# Antibody Fv mutations at the interface with an Arm DNA-binding domain

The target was an Arm DNA-binding domain-containing protein from Gammaproteobacteria, and the sequence used may represent a single domain of it. The site combined one face of a helix with the adjoining strands, offering mostly aromatic and aliphatic side chains and a few charges.

Target sequence: MALSDTKLRGLYGKPYSGPAEITEGDGLSVRITPAGTITFQYRYRWNGKPVRLTVGRYPSTSLKYARVIVGEMRALYM

The binder was an antibody Fv with a heavy chain (HC) and a light chain (LC).

Starting design: VH: DVKLVESGGGLVKLGGSLKLSCAASGFTFSKHGMSWVRQTPEKRLELVATIYKEPDVTYHPDTMKGRFTISRDNAKNTLYLQMSSLKSEDTALYYCARNHPRIFFLMEYWGQGTTLTVSS VL: DVVMTQTPLSLPVSLGDPASISCRSSQSIPEIFGHILLHWYLQKPGQSPKLLIYKLSNRYSGVPDKFSGSGSGTDFTLKISRVEAEDQGVYFCSQTSVESITFGGGTKLEIK

Predicted structure:
Amino acid sequence: MALSDTKLRGLYGKPYSGPAEITEGDGLSVRITPAGTITFQYRYRWNGKPVRLTVGRYPSTSLKYARVIVGEMRALYM
Amino acid sequence: DVKLVESGGGLVKLGGSLKLSCAASGFTFSKHGMSWVRQTPEKRLELVATIYKEPDVTYHPDTMKGRFTISRDNAKNTLYLQMSSLKSEDTALYYCARNHPRIFFLMEYWGQGTTLTVSS
Amino acid sequence: DVVMTQTPLSLPVSLGDPASISCRSSQSIPEIFGHILLHWYLQKPGQSPKLLIYKLSNRYSGVPDKFSGSGSGTDFTLKISRVEAEDQGVYFCSQTSVESITFGGGTKLEIK
Repeated sequence: MALSDTKLRGLYGKPYSGPAEITEGDGLSVRITPAGTITFQYRYRWNGKPVRLTVGRYPSTSLKYARVIVGEMRALYM
Repeated sequence: DVKLVESGGGLVKLGGSLKLSCAASGFTFSKHGMSWVRQTPEKRLELVATIYKEPDVTYHPDTMKGRFTISRDNAKNTLYLQMSSLKSEDTALYYCARNHPRIFFLMEYWGQGTTLTVSS
Repeated sequence: DVVMTQTPLSLPVSLGDPASISCRSSQSIPEIFGHILLHWYLQKPGQSPKLLIYKLSNRYSGVPDKFSGSGSGTDFTLKISRVEAEDQGVYFCSQTSVESITFGGGTKLEIK
């Protein structure tokens, strides 16, 4: 289940009626508004509680950058 | 010994362009993320851009986007900043910095800086 | 963007006295795996900034134990137990939890 630049480009800035959140894996997801704004988020659980962190907004934040940042956030666990 | 030496600063007219360089030595350049940080005349520090060890992975704050481009040449151990459409508020001392390997955006080592002055 | 506000802007201190520098964020700094990514840099006169404290309270290599950082939420503090001449300079807080790095405006510490 992977996001792609083509998919995000097709969704961005357009009316959207699909799921508000689309997961990539390893805690990375996008949140999509009805207006077609796209926000990258990192989700994980910490001490039994869900945590959501904003990574950035498409297209200013690319999918490739979002994947790198999530990798760096995961490295902080160690 | 980590060494970061910036160059290419100078006086540039409004709307002009300039390319800054940072020569790196004392570490394996290709394995580290790098940043440009500027210090305004009011002494405020601002991130200009970050590039990861993967040269096509970059970050530019929205205020810098479209005007400034960070790049690197790992074969030459050199970091670059291409600047265009320069404004008076871009007048600053520009630092090259090496990022911490595990704590994102933490600037572990800084160069001495190179001065850009934008005049009318 | 997160705005980091430092107080005071200028801090004259007698030699040997303690000093305390405040940093406040415009929004709560989120934890990342329990880490508070709030950092301090020192720029001594005529020098570039140098990392002093990282992840709230960890002293960087070579930093004396007279420096300590603390805080939570929106309020953070750097303390210097006994100020010496070599401690003069501008202290900057910064955060890296929200999007990228943002810096406080700086606090100039001077021996009076």

All structures were predicted, and the binding outcomes came from scoring their interfaces, not from measurement. Numbering is sequential along each chain and follows no antibody scheme. Binder residues carry HC or LC, and unprefixed residues belong to the target. Each round was compared with the parent sequence, the best design up to that point.

## CDR-L1 between the strands and the helix

In round 1, LC F33H was predicted to improve binding. The phenylalanine had lain among Y42, Y44, W46, M73, R74, L76 and Y77. Histidine kept the four aromatic neighbours and the backbone hydrogen bond to Y44, gave up the other three contacts, and added a hydrogen bond to Y42. LC V98 also gained contacts with T54, V55 and M73. A smaller ring able to pair with a tyrosine probably suited this aromatic pocket, and the variant became the parent sequence.

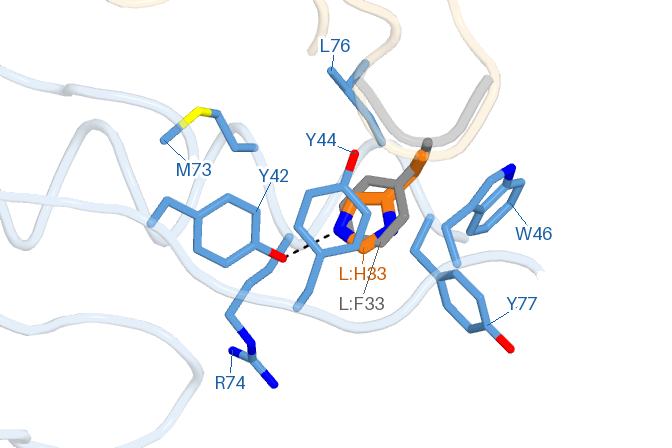
LC F33H with target Y42, Y44, W46 and Y77 among the residues drawn, showing the old side chain in gray, the new one in orange and the target in blue. In every panel, a dashed line is a polar contact in that particular model; the text goes by what most predictions agree on, which may be fewer bonds.

LC G34D, in round 2, came out behind in the prediction. Glycine had only grazed W46, whereas aspartate lay against it and formed a hydrogen bond. HC K65 regained a hydrogen bond to the S60 backbone, and LC V98 lost V55. The added contacts did not explain the decline, which may have reflected a need for glycine's backbone freedom in this loop. Glycine was retained.

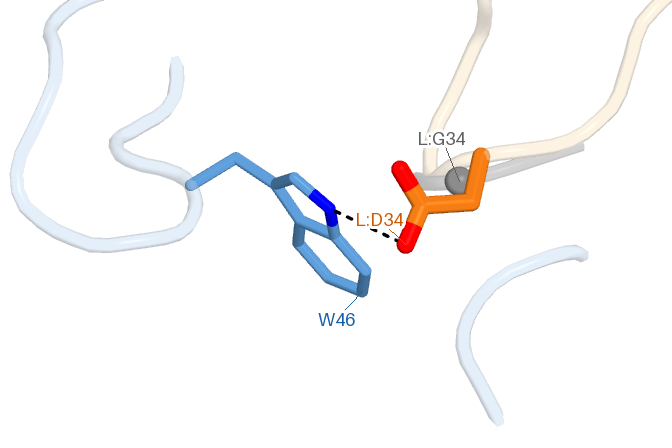
LC G34D beside target W46.

## CDR-H2 on the helix

Round 3 introduced HC V57L and gave a far poorer predicted binder, which was discarded. Valine had fitted against K64, Y65 and V68, but leucine reached only K64 and V68. HC Y52 also lost Y65, HC D56 no longer lay against K64, and LC V98 lost T54. The longer side chain apparently disturbed a close fit between loop and helix.

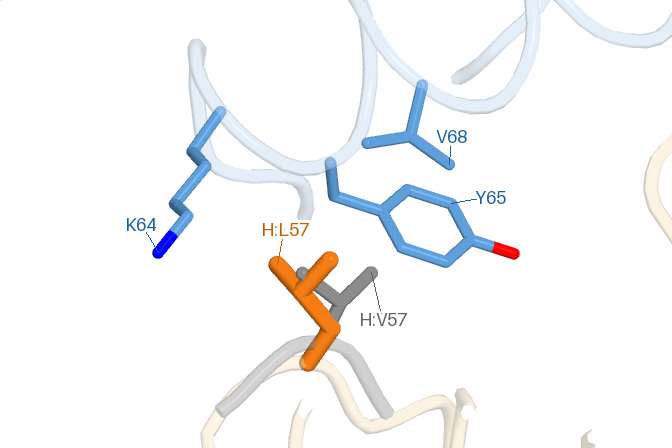
HC V57L with target K64, Y65 and V68.

HC T58W was predicted to be deleterious in round 4 and was not kept. Both threonine and tryptophan made only marginal contact with Y65, so the large ring found no surface to cover. HC Y52 gained a hydrogen bond to E72 and HC F105 reached Y65, while LC E99 lost a salt bridge with R57. Any cost was probably indirect.

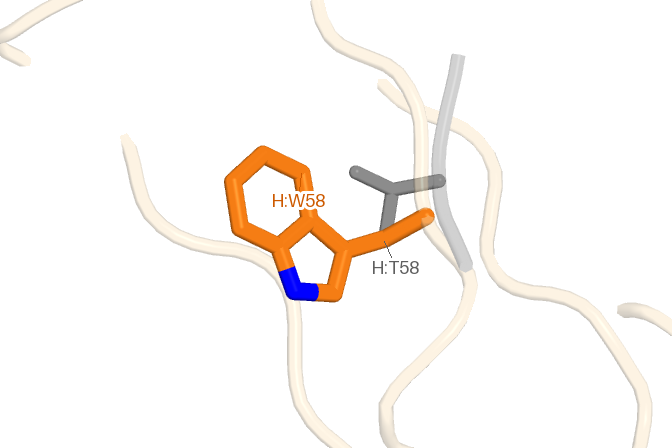
HC T58W, with no target residue near enough to be drawn.

In round 5, HC V57N came out far behind in the prediction. The complex could not be modelled with confidence, so nothing could be said about what replaced valine's contacts with K64, Y65 and V68. Together with the leucine result, this suggested that the position needed a side chain both compact and nonpolar. Valine stayed.

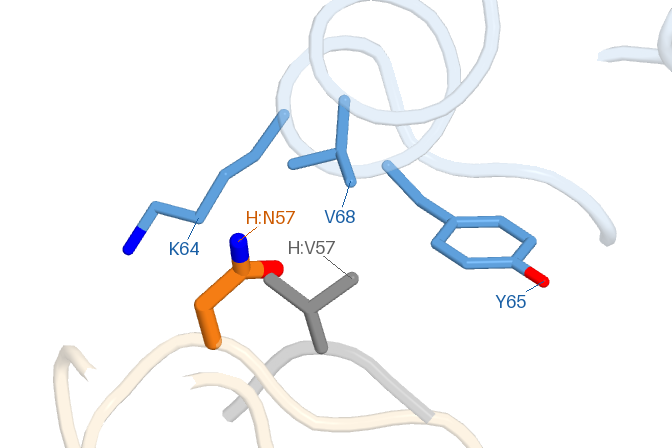
HC V57N with target K64, Y65 and V68.

HC D56Y, tested in round 6, was predicted to be neutral. Aspartate had rested against K64 and formed a salt bridge with it, while tyrosine made no consistent contact. Neighbouring HC P55 picked up K64 and V68, which may have compensated, although exposed salt bridges often contribute little to begin with. The parent sequence was unchanged.

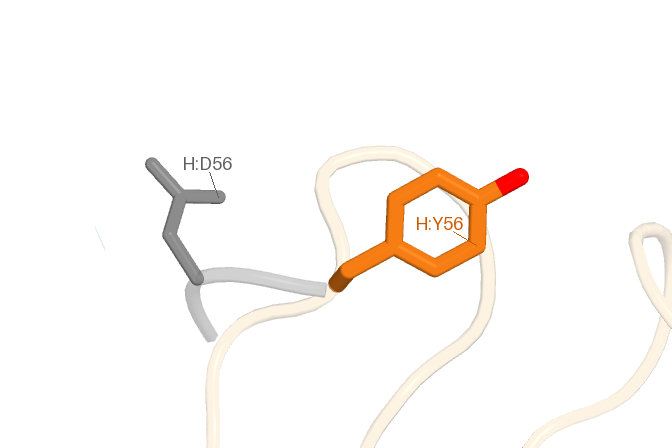
HC D56Y, with the old binder superimposed on the new pose and no target residue close enough to be drawn.

## CDR-L3 and the surrounding loops

Round 7 yielded a better predicted binder with LC V98P. Valine had touched L53, T54, V55 and M73. Proline kept V55 and M73, and its backbone accepted a hydrogen bond from Y65. LC H33 gained L76, while HC Y52 lost E72 and LC E99 lost its salt bridge with R57. The ring may have held the loop in a favourable shape while still supplying a small nonpolar surface. This variant became the parent sequence.

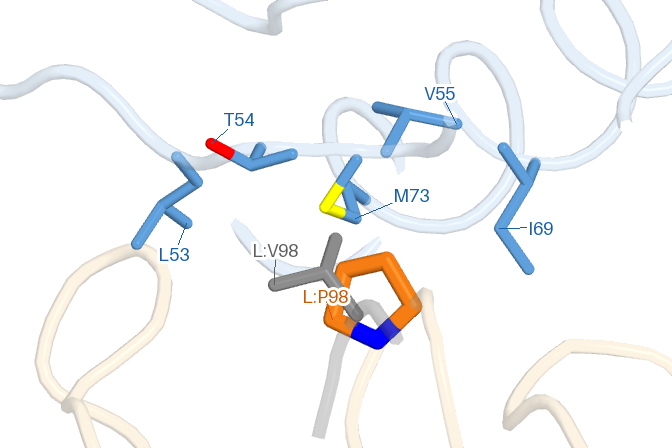
LC V98P with target L53, T54, V55, I69 and M73.

Round 8 combined HC Y52Q with HC I103F, and the pair was predicted to impair binding. Glutamine kept the tyrosine's contact with V68 but lost Y65, while phenylalanine settled on L76, which isoleucine had merely brushed. HC F105 gained Y65 and I69, but LC L37 lost L76 and LC P98 lost its hydrogen bond. Removing an aromatic ring from the helix face was a plausible cause, but the two effects could not be separated. Neither mutation was kept.

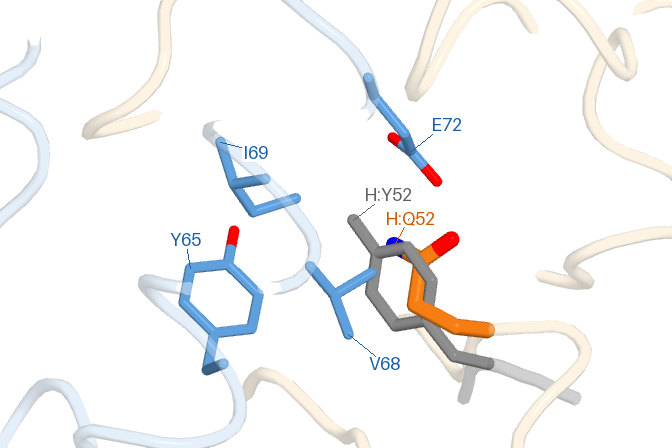
HC Y52Q with target Y65, V68, I69 and E72.

LC P30Y made a poorer predicted binder in round 9. Proline had been only just in reach of L53, whereas tyrosine covered L53 and M73 and hydrogen-bonded to the T54 backbone. Other contacts appeared too, but LC E31 lost its backbone hydrogen bond to Y44, LC L37 lost L76 and HC F104 lost I69. The bulky ring seemed to gain its place at the expense of the existing fit, and proline was retained.

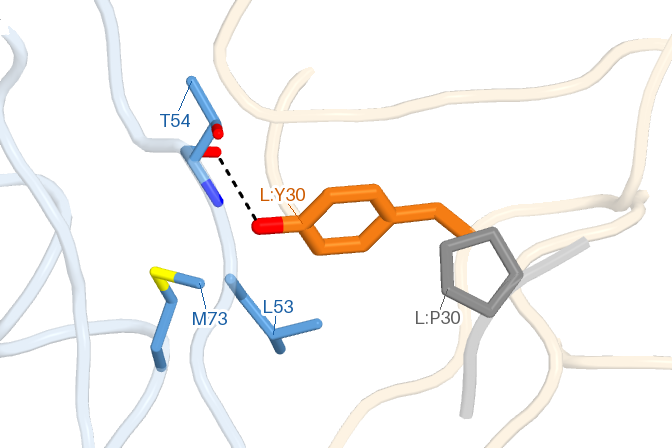
LC P30Y with target L53, T54 and M73.

## CDR-H3 and CDR-H2 along the helix

In round 10, HC F104L came out level in the prediction and was not adopted. Leucine met the same residues as phenylalanine, namely I69, E72 and M73, suggesting that nonpolar bulk mattered more here than aromaticity. HC Y52 regained E72, while LC H33 lost L76 and LC P98 lost its hydrogen bond to Y65.

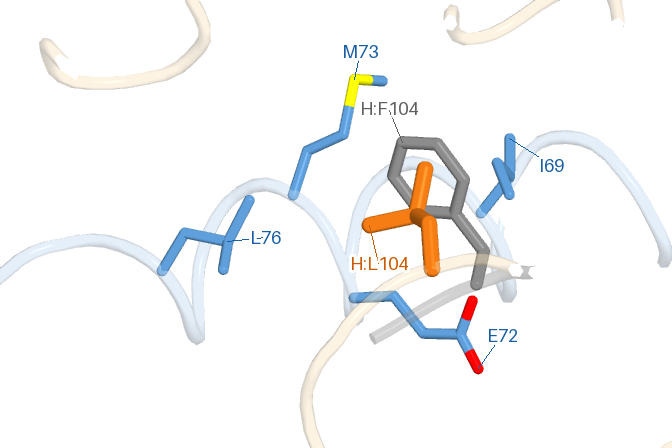
HC F104L with target I69, E72, M73 and L76.

HC F104Y and HC F105S, made together in round 11, were predicted to be neutral. Tyrosine kept I69 and E72 but not M73, and serine made no stable contact where phenylalanine had skimmed Y65. HC Y52 gained I69 and E72, HC E54 gained V68, and the LC showed the same two losses as in round 10. Both positions appeared tolerant, although opposing effects could have cancelled. The parent sequence stood.

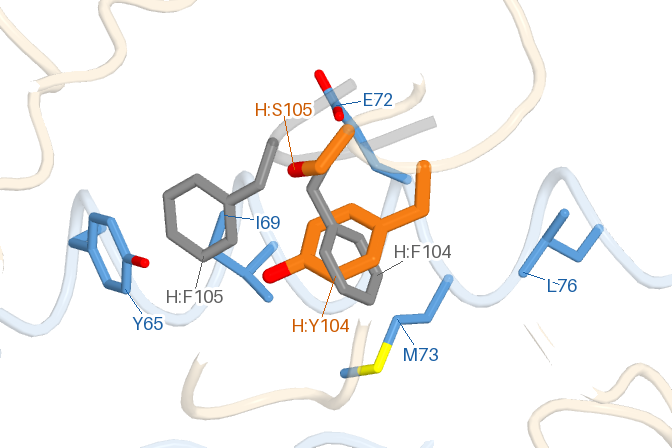
HC F104Y and HC F105S with target Y65, I69, E72, M73 and L76.

Round 12 paired HC E54L with HC P101V, a combination predicted to be deleterious. The original residues had been in slight contact with V68 and E72, respectively, and neither replacement engaged the target consistently. HC Y52 gained E72 and LC P98 lost its hydrogen bond, but both changes had also occurred in neutral rounds. The contacts therefore left the result unexplained, and both mutations were dropped.

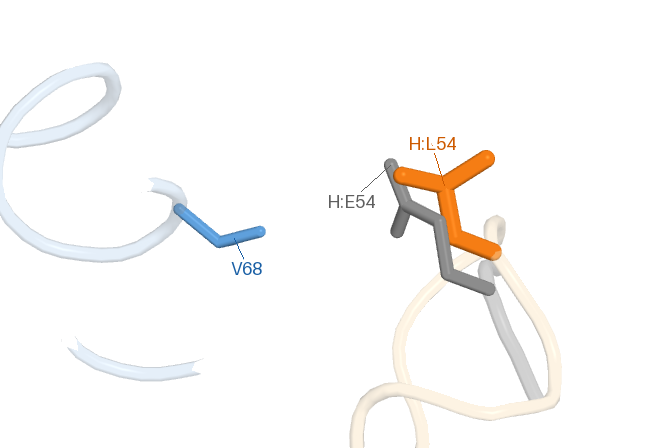
HC E54L near target V68.

HC D56G left predicted binding about the same in round 13 and was not carried forward. Glycine lost the salt bridge and scarcely reached K64, while HC Y52 gained E72 and HC E54 gained V68. With both a large ring and no side chain tolerated, the charge pair appeared dispensable.

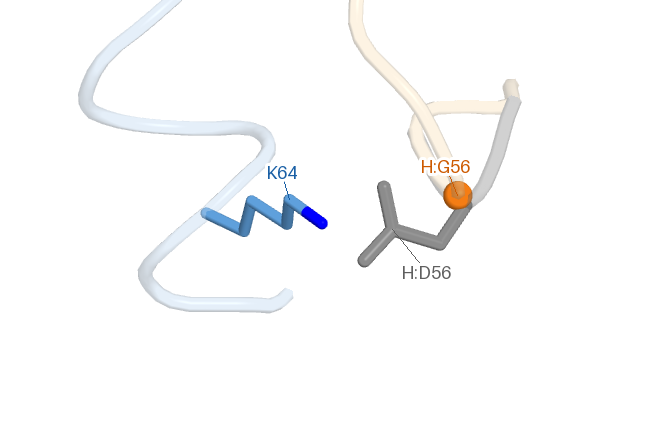
HC D56G beside target K64.

## The LC loops near the strands

In round 14, LC G34S was predicted to impair binding, and glycine again stayed. Like aspartate, serine turned a glancing contact with W46 into a closer one with a hydrogen bond. Because serine is small and uncharged, charge alone could not account for both results. A preference for glycine in the loop backbone was the simpler inference.

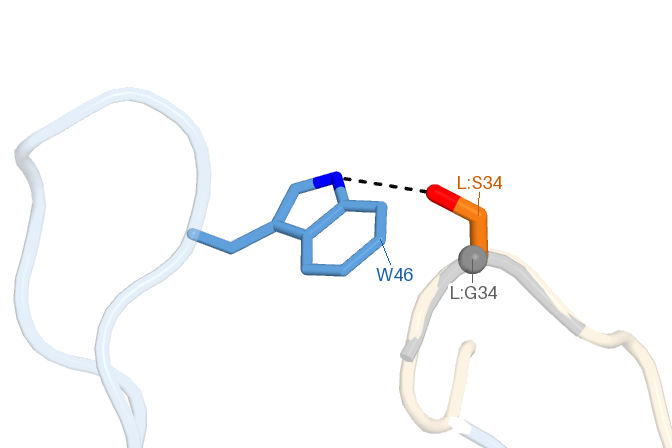
LC G34S beside target W46.

LC P98W came out behind in the prediction in round 15 and was rejected. Tryptophan kept M73 but lost proline's contact with V55 and its backbone hydrogen bond to Y65. HC Y52 gained E72, LC P30 gained L53 and LC I32 gained Y42, while LC L37 lost L76. Across valine, proline and tryptophan, the position seemed best served by a small, rigid residue.

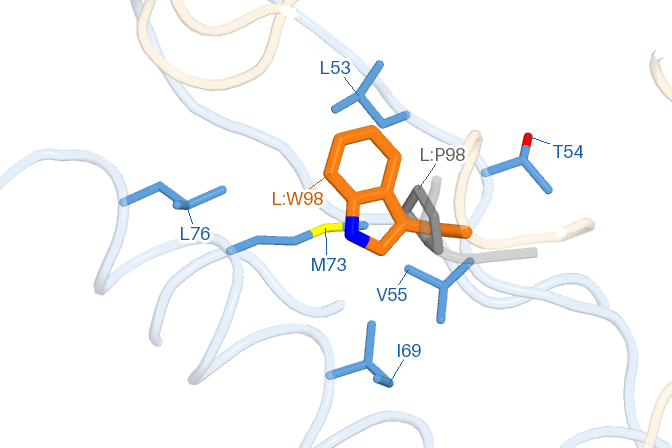
LC P98W with target L53, T54, V55, I69, M73 and L76.

## The HC loops across the helix face

Round 16 combined HC Y52F with HC R102Y, and the pair was predicted to be beneficial. Phenylalanine kept Y65 and V68 and added I69 and E72. Arginine had hardly reached E72, whereas tyrosine lay across E72, A75 and L76. HC E54 gained V68, HC I103 gained L76 and LC P98 gained I69, while LC H33 lost L76 and LC E99 lost T54. Broader aromatic coverage of the helix probably helped, although neither mutation was tested alone. Both were kept.

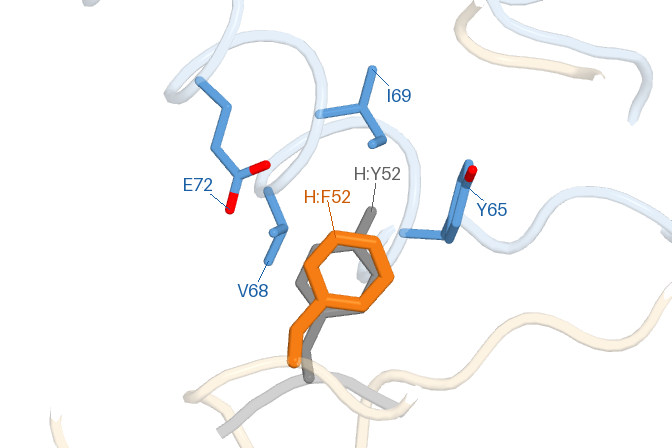
HC Y52F with target Y65, V68, I69 and E72.

## The resulting interface

The best design overall carried HC Y52F, HC R102Y, LC F33H and LC V98P. It was a far better predicted binder than the starting design, and its interface was modelled with confidence.

Final design: VH: DVKLVESGGGLVKLGGSLKLSCAASGFTFSKHGMSWVRQTPEKRLELVATIFKEPDVTYHPDTMKGRFTISRDNAKNTLYLQMSSLKSEDTALYYCARNHPYIFFLMEYWGQGTTLTVSS VL: DVVMTQTPLSLPVSLGDPASISCRSSQSIPEIHGHILLHWYLQKPGQSPKLLIYKLSNRYSGVPDKFSGSGSGTDFTLKISRVEAEDQGVYFCSQTSPESITFGGGTKLEIK

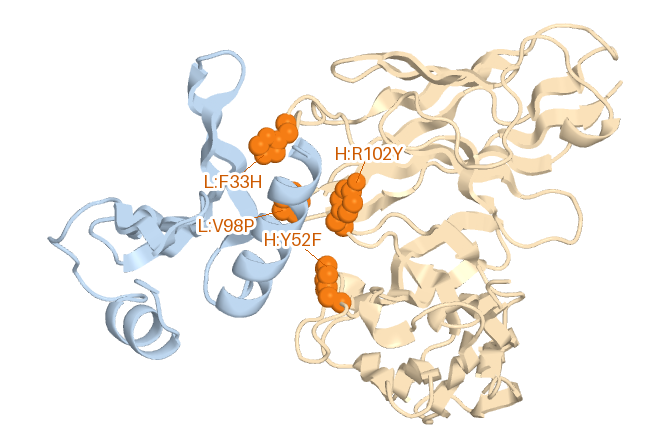
The whole final complex, with the target in pale blue, the binder in pale orange and the side chains that differ from the start as orange spheres.

The predictions favoured a largely nonpolar cover over the helix from Y65 to L76. This came from a compact valine at HC 57 against K64, Y65 and V68, from phenylalanine at HC 52 and tyrosine at HC 102, supported as a pair, and from phenylalanine or leucine at HC 104. On the strand side, they favoured a hydrogen-bonding histidine at LC 33 among Y42, Y44, W46 and Y77, glycine at LC 34, and proline at LC 98 against V55, I69 and M73. The salt bridge from HC 56 to K64 appeared optional.

The predictions argued most strongly against a longer or polar residue at HC 57. They also disfavoured large aromatics at HC 58, LC 30 and LC 98, and replacing the LC 34 glycine, even when doing so added a hydrogen bond to W46.